# Mutational analysis of a minibinder against a nucleotidyltransferase subunit

The binder covered a largely helical surface of a nucleotidyltransferase substrate binding subunit from Desulfobacterales, where hydrophobic side chains lay among acidic and basic ones. It was an 85-residue minibinder that faced the target with its second and third helices. The structures and binding effects described here, however plausible, were computed and not measured.

Target sequence, possibly a single domain: MEIDRQRIETYLDEIANEAMIIRSALEKSNEDIAKSPLVLRGLKYSIVLISEAIANVLQHILAKKNHVSISGYTQCFTKAKDHNIISEKLFDQLKPFSSFRNMLVHQYWRIDDKIFLANLREGIDDFQLFIKEILEIVLAND

Starting binder: MDERTIEKLEKFLRLARELLESSGDDPEVVFYLRGAINTVVRAFVRLLKNAGNKEAYEEDERRFVRFLDYGIDFLKFLLEEARGR

Here is the predicted structure of the unmutated complex.
Amino acid sequence: MEIDRQRIETYLDEIANEAMIIRSALEKSNEDIAKSPLVLRGLKYSIVLISEAIANVLQHILAKKNHVSISGYTQCFTKAKDHNIISEKLFDQLKPFSSFRNMLVHQYWRIDDKIFLANLREGIDDFQLFIKEILEIVLAND
Amino acid sequence: MDERTIEKLEKFLRLARELLESSGDDPEVVFYLRGAINTVVRAFVRLLKNAGNKEAYEEDERRFVRFLDYGIDFLKFLLEEARGR
């Protein structure tokens, strides 16, 4: 009742769609990606979109289920972990992407592309894990 | 939806058309342009679906504006990249 399931599912679909775009781009080697400003910028764009959707999911659940307000993207992962919305494992794996989102929106010149790509390859499966963990919460509250 | 949001949508569409005209034969450009258009259209469709729910509509409109801004910045970059080649 309090959680708007269709809204959550829409956000999760956005994450899934952008994760598919990332996987397609990651078929290239890091060396080839580094030589393609278009592909690299596309990956960064997808991360901004995924991070926005993840924050929207977590903000919605925290507000409706836990009555907690979030003021920043970094805090949404910490609060979601503290309230058992996501596992500690998932929290640790997603934490770098909140930092990248803030840099991509506010301080794009500070991004080390080598570190960005390494974290992206290591964490690409974690977006699917996030979708799974959120669906378990949404279905449990039905 | 206010006039400034409509102007942003028009700007996004102009950038998309300009990019297709300049780089429509480049499959990587088309791939990312299609993704950006899909993102903006999906956000717009959700906004329309919530037109009868004031609170949901206002939230979806704020999201739509953010996605327009992200999309505009992305398409501007793609155009600058194409012109610098």

Each step mutated the template, meaning the best binder up to that point, and was compared with it. Residues belong to the binder unless assigned to the target.

## 1. A56→K

A56, in helix 3, only grazed target R7. With A56→K, the binder was predicted to bind far worse, and the template was retained. The lysine formed a salt bridge with target D4, while R46 and E59 gained contacts with target T10 and R7, respectively. These gains did not explain the decline.

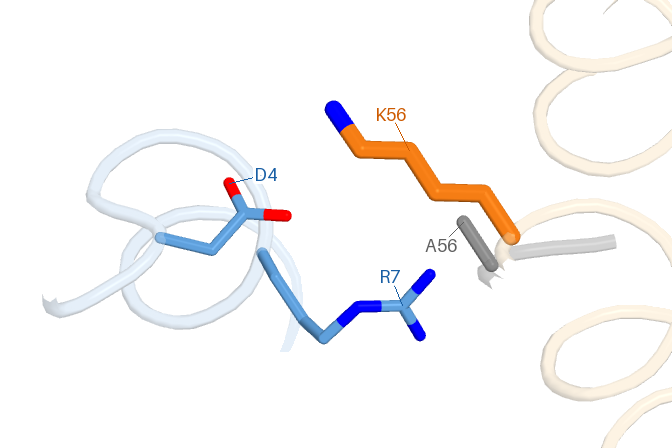
A56→K beside target D4 and R7, with the old side chain gray, the new one orange and target residues blue. These views use one predicted model apiece and draw its polar contacts as dashes; the text counts only contacts that most of the models share.

## 2. F74→L

F74, in helix 3, packed against target R41, G42 and Y45. For the F74→L variant, predicted affinity fell sharply, and the mutation was discarded. No reliable binding pose emerged. Glycine leaves room on a helix surface, which a flat ring probably filled better than the smaller, branched leucine.

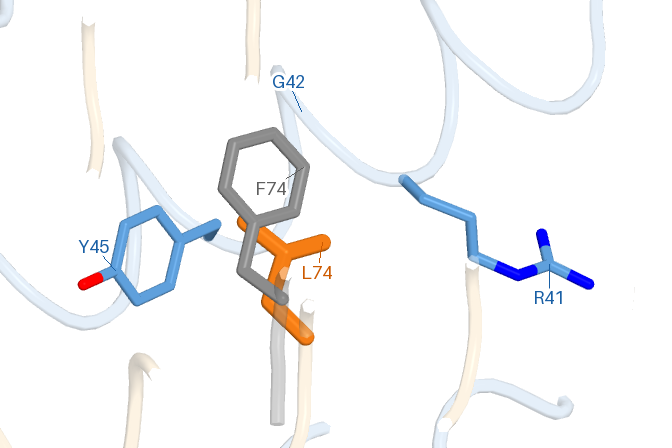
F74→L with target R41, G42 and Y45.

## 3. P27→K

P27, in helix 2, had no persistent contact with the target. Modelling indicated that P27→K strengthened the interface, and the variant became the template. The lysine made no lasting contact either, so any benefit was presumably indirect, perhaps through the binder's helix or overall charge.

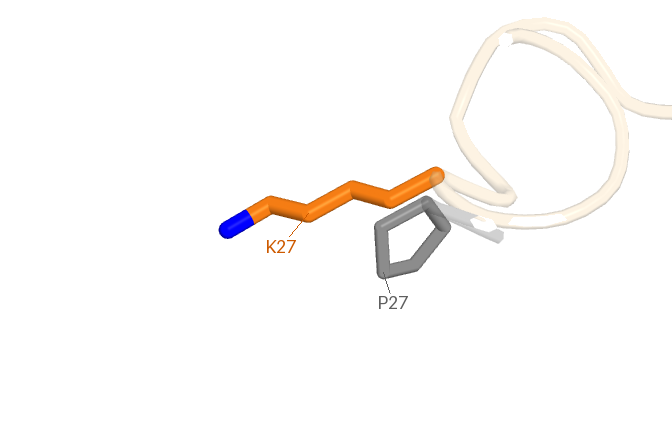
P27→K, with no target residue near enough to be drawn.

## 4. E59→K + L78→V

In helix 3, E59 formed a salt bridge with target R7, and L78 rested on target L38. With both mutations, the binder was expected to bind about equally well, and neither was kept. K59 scarcely reached R7, while V78 still contacted L38. The salt bridge appeared dispensable, although opposing effects of the two mutations could not be excluded.

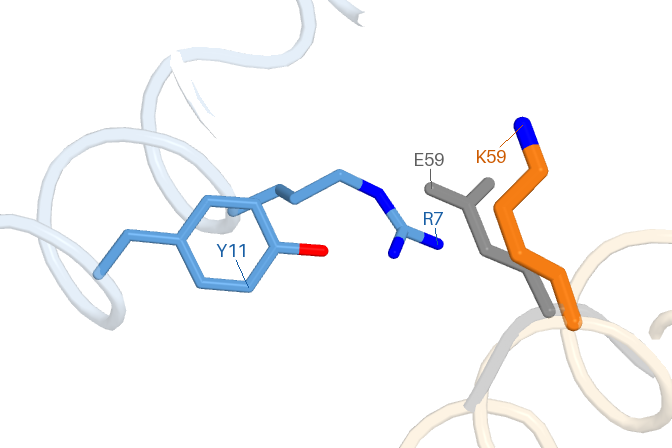
E59→K with target R7 and Y11.

## 5. T39→V

T39, in helix 2, hydrogen-bonded to target E18 and packed against target L49. For T39→V, computed affinity declined, so threonine stayed. Valine preserved the L49 contact but lost the hydrogen bond. Because the two side chains are similar in shape, the missing hydroxyl was the likely cause.

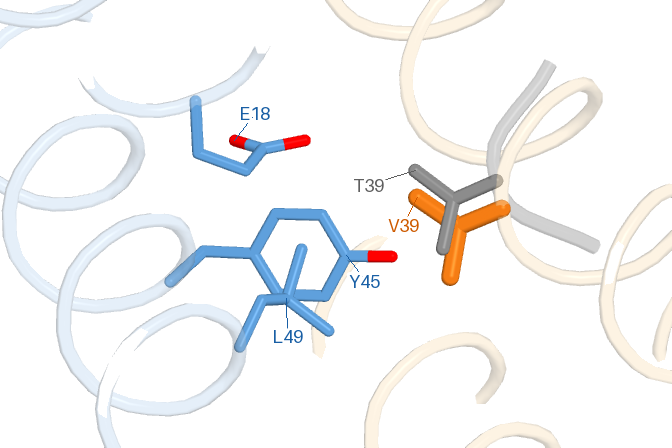
T39→V with target E18, Y45 and L49.

## 6. L78→I

L78 lay against target L38. In the model, L78→I strengthened the interface, and it was carried forward. Isoleucine kept that contact, while E28 exchanged its packing on L38 for a salt bridge with target K28. The new ion pair or a subtly better fit may have helped; branching alone seemed insufficient, since valine had brought no gain alongside E59→K.

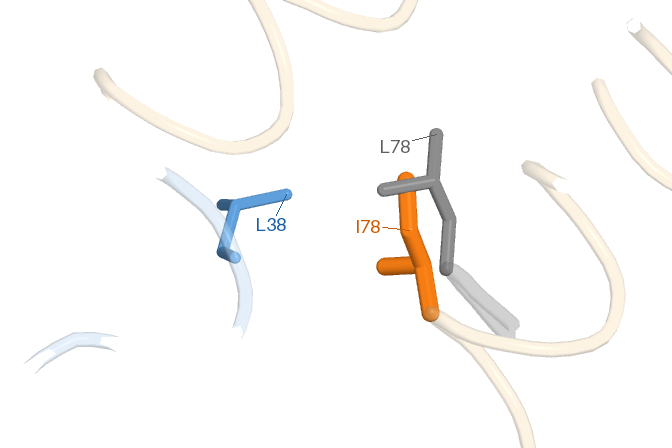
L78→I with target L38.

## 7. Y32→I

Y32, in helix 2, covered target L38, V39 and G42. With Y32→I, the binder was predicted to bind much more weakly, and the template stood. The variant could not be placed confidently on the target. Isoleucine, although hydrophobic, probably lacked the reach and flat face needed to span this patch.

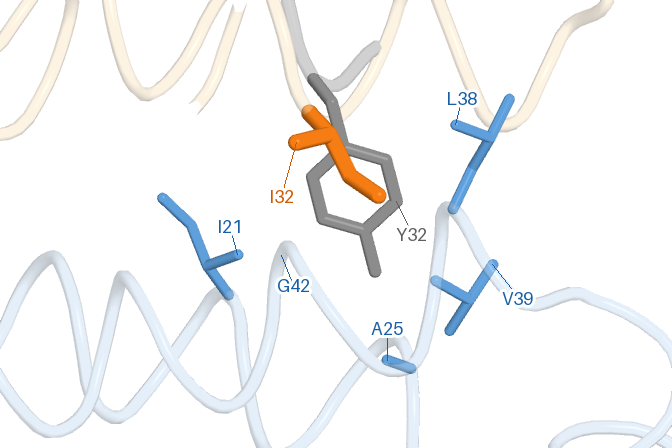
Y32→I with target I21, A25, L38, V39 and G42.

## 8. E81→Q

E81, in helix 3, leaned on target P37. For E81→Q, predicted affinity held roughly steady, and the mutation was not adopted. Glutamine made only marginal contact with P37. The negative charge seemed to contribute little, as would be expected beside a nonpolar proline ring.

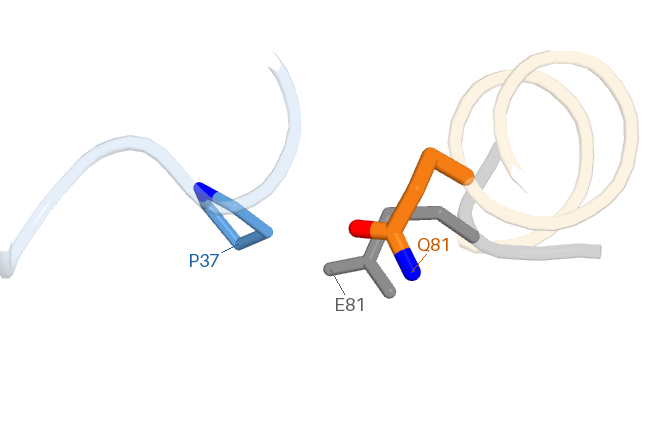
E81→Q with target P37.

## 9. F31→L

F31, in helix 2, packed against target I21. The model indicated that F31→L greatly weakened the interface, and it was rejected. Leucine maintained no contact with the target, suggesting that it was too short to reach I21. Even a residue with a single partner could apparently matter a great deal.

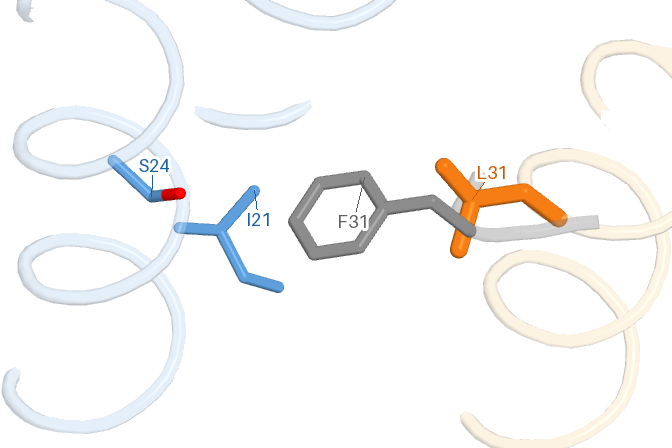
F31→L with target I21 and S24.

## 10. F74→I + R85→Y

F74 sat over target R41, G42 and Y45, whereas R85, at the binder's C-terminus, had no regular partner. With the pair introduced, binding was predicted to be far poorer, and both were dropped. No dependable pose was obtained. Loss of the F74 ring was the likelier cause given step 2, but neither mutation was tested alone.

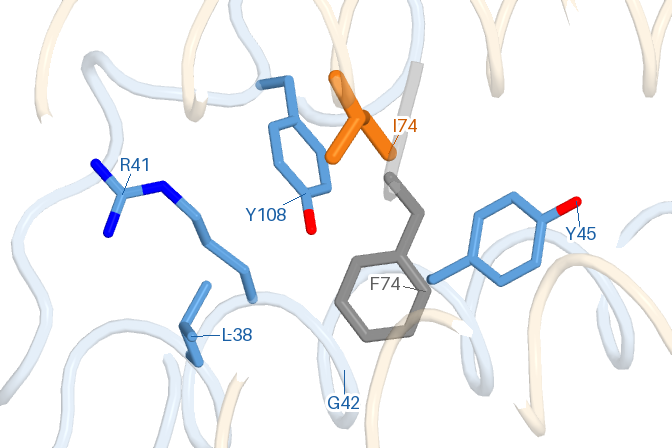
F74→I with target L38, R41, G42, Y45 and Y108.

## 11. E59→R + R63→K

E59 paired with target R7. R63, also in helix 3, formed a salt bridge with target E14, packed against target Y11 and N56, and hydrogen-bonded to N56. For the double variant, computed affinity dropped steeply, leaving the template unchanged. Its pose was uncertain. Lysine may have failed to reproduce the several contacts of arginine's guanidinium group, or R59 may have repelled R7, although K59 had been tolerated in step 4. The effects could not be separated.

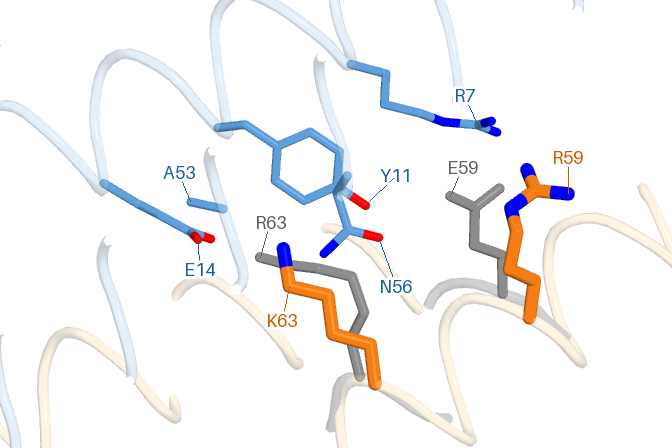
E59→R + R63→K with target R7, Y11, E14, A53 and N56.

## 12. F74→N

The F74 ring contacted target R41, G42 and Y45. According to the model, F74→N severely weakened the interface, and it was set aside. Asparagine hydrogen-bonded to R41, but the binder shifted. Y32 lost target V39 and G42, and T39 lost its bond to target E18, while E28 gained contacts with target S36, L38 and V39. A small polar group apparently could not hold the binder in register.

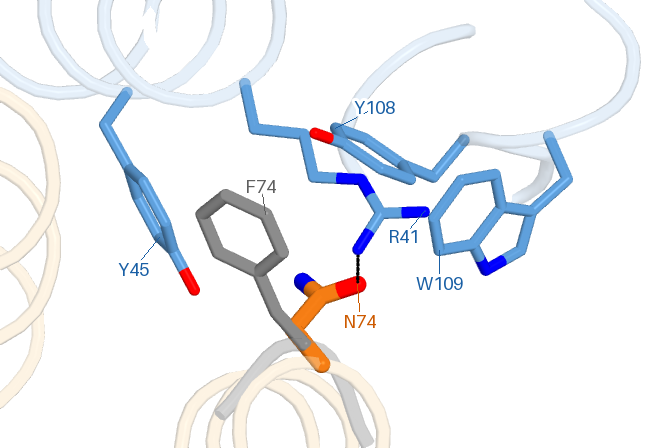
F74→N with target R41, Y45, Y108 and W109, the old binder superimposed on the new pose.

## 13. A36→K + Y70→N

A36, in helix 2, touched target Y45. Y70, in helix 3, packed against target Y45, V48, E52 and V105 and hydrogen-bonded to E52. With both replaced, the binder was expected to bind far worse, and neither mutation was retained. No credible pose was found. Removal of the large ring, crowding of Y45 by lysine, or both could have been responsible.

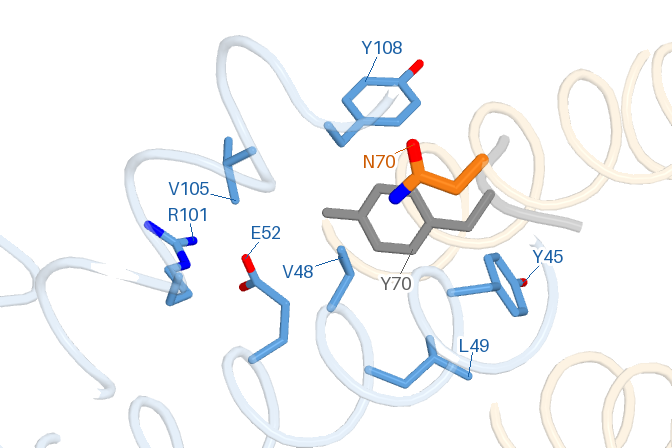
Y70→N with target Y45, V48, L49, E52, R101, V105 and Y108.

## 14. F74→W

F74 rested on target R41, G42 and Y45. For F74→W, predicted affinity declined, so phenylalanine remained. Tryptophan kept all three contacts and added target L38, but A36 and Y70 lost their packing on Y45. E28 also traded its salt bridge with target K28 for contact with L38. The loss was milder than with the nonaromatic replacements, suggesting that the site needed a ring but that the larger one disturbed its neighbors.

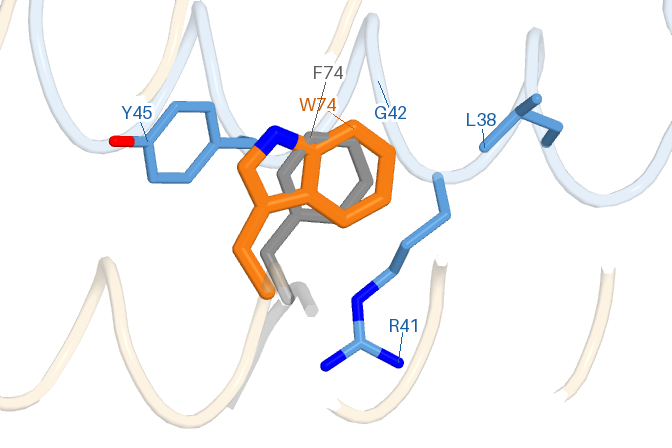
F74→W with target L38, R41, G42 and Y45.

## 15. D60→K

D60, in helix 3, formed a salt bridge with target R7. Modelling indicated that D60→K weakened the interface drastically, and it was discarded. The variant had no well-defined pose. Charge reversal probably turned attraction into repulsion, and comparison with step 4 suggested that D60 was a more important partner for R7 than E59.

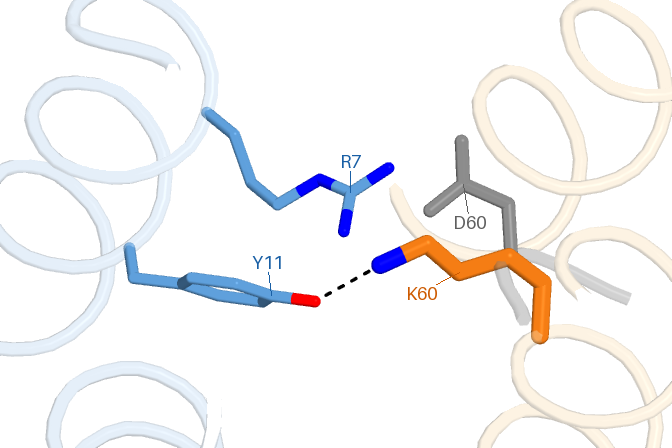
D60→K with target R7 and Y11.

## 16. G35→H + E81→Y

G35, in helix 2, made no consistent target contact, and E81 lay against target P37. With both mutations, the binder was predicted to bind better, and the variant became the template.

H35 hydrogen-bonded to target E18 and packed against target I21 and Y45, while Y81 covered target P37 and L38. F77 gained contact with L38, and E59 packed against target R7. Meanwhile, T39 lost its bond to E18, A36 left Y45 and I78 left L38. Histidine plausibly filled a gap and took over the hydrogen bond from T39, and tyrosine may have buried more nonpolar surface, but their separate contributions were unknown.

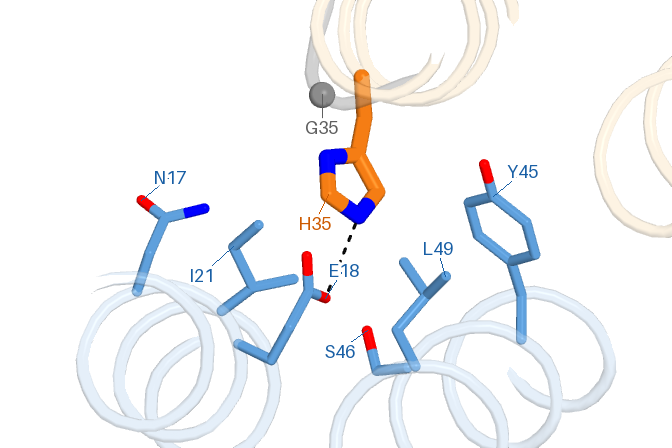
G35→H with target N17, E18, I21, Y45, S46 and L49.

## 17. R66→E

R66, in helix 3, formed a salt bridge with target E52. For R66→E, computed affinity declined, and the mutation was rejected. Glutamate paired with target R101 but lay close to the like-charged E52. Among other rearrangements, R46 left target R7 and T10 for a salt bridge with target E14. The new pairings apparently did not offset the loss of attraction to E52.

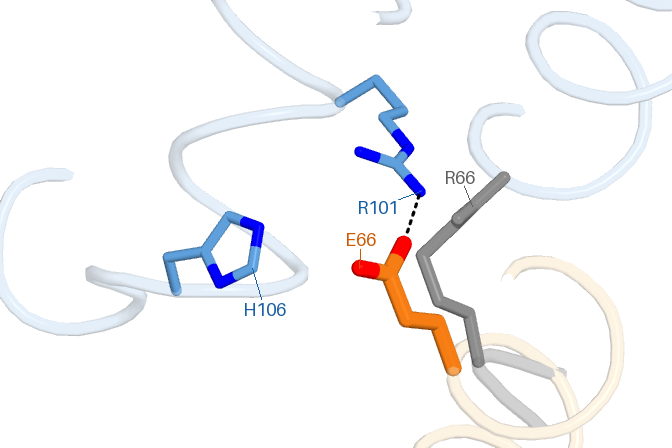
R66→E with target R101 and H106, the old binder superimposed on the new pose.

## Final design and interface requirements

The best design carried P27→K + G35→H + L78→I + E81→Y. It had a confidently modelled interface and was predicted to bind far better than the starting binder.

Final binder: MDERTIEKLEKFLRLARELLESSGDDKEVVFYLRHAINTVVRAFVRLLKNAGNKEAYEEDERRFVRFLDYGIDFLKFILEYARGR

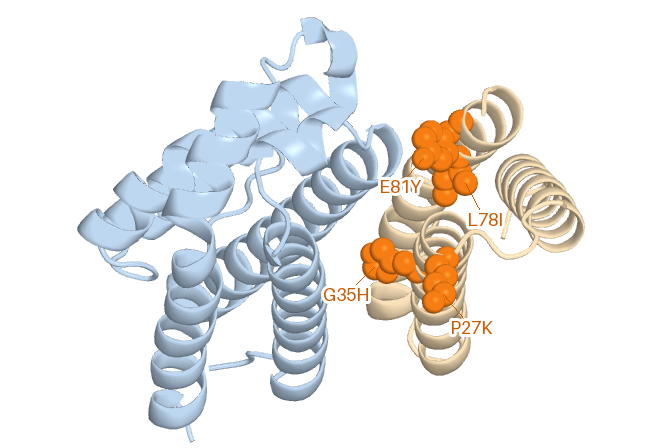
The final complex, with the target pale blue, the binder pale orange and side chains differing from the start shown as orange spheres.

The predictions favored aromatic side chains over the target's hydrophobic surface: F31 on target I21, Y32 on target L38, V39 and G42, and F74 on target R41, G42 and Y45. Phenylalanine outperformed every alternative tried at position 74. Y70, beside target V48 and E52, probably belonged to this group, although it was never mutated alone.

They also favored complementary polar groups: an acid at position 60 for target R7, arginine at 66 for target E52 and, less certainly, arginine at 63 for target E14. Target E18 appeared to want a hydrogen-bond donor, supplied first by T39 and later by H35. H35 and Y81 were favored as a pair, and K27 and I78 individually, although neither of the latter two contacted the target steadily in the final model.

The changes to avoid, by these predictions, were aliphatic or small polar replacements for the contacting rings, a larger ring at 74, charge reversal at 60 or 66, and lysine at 56.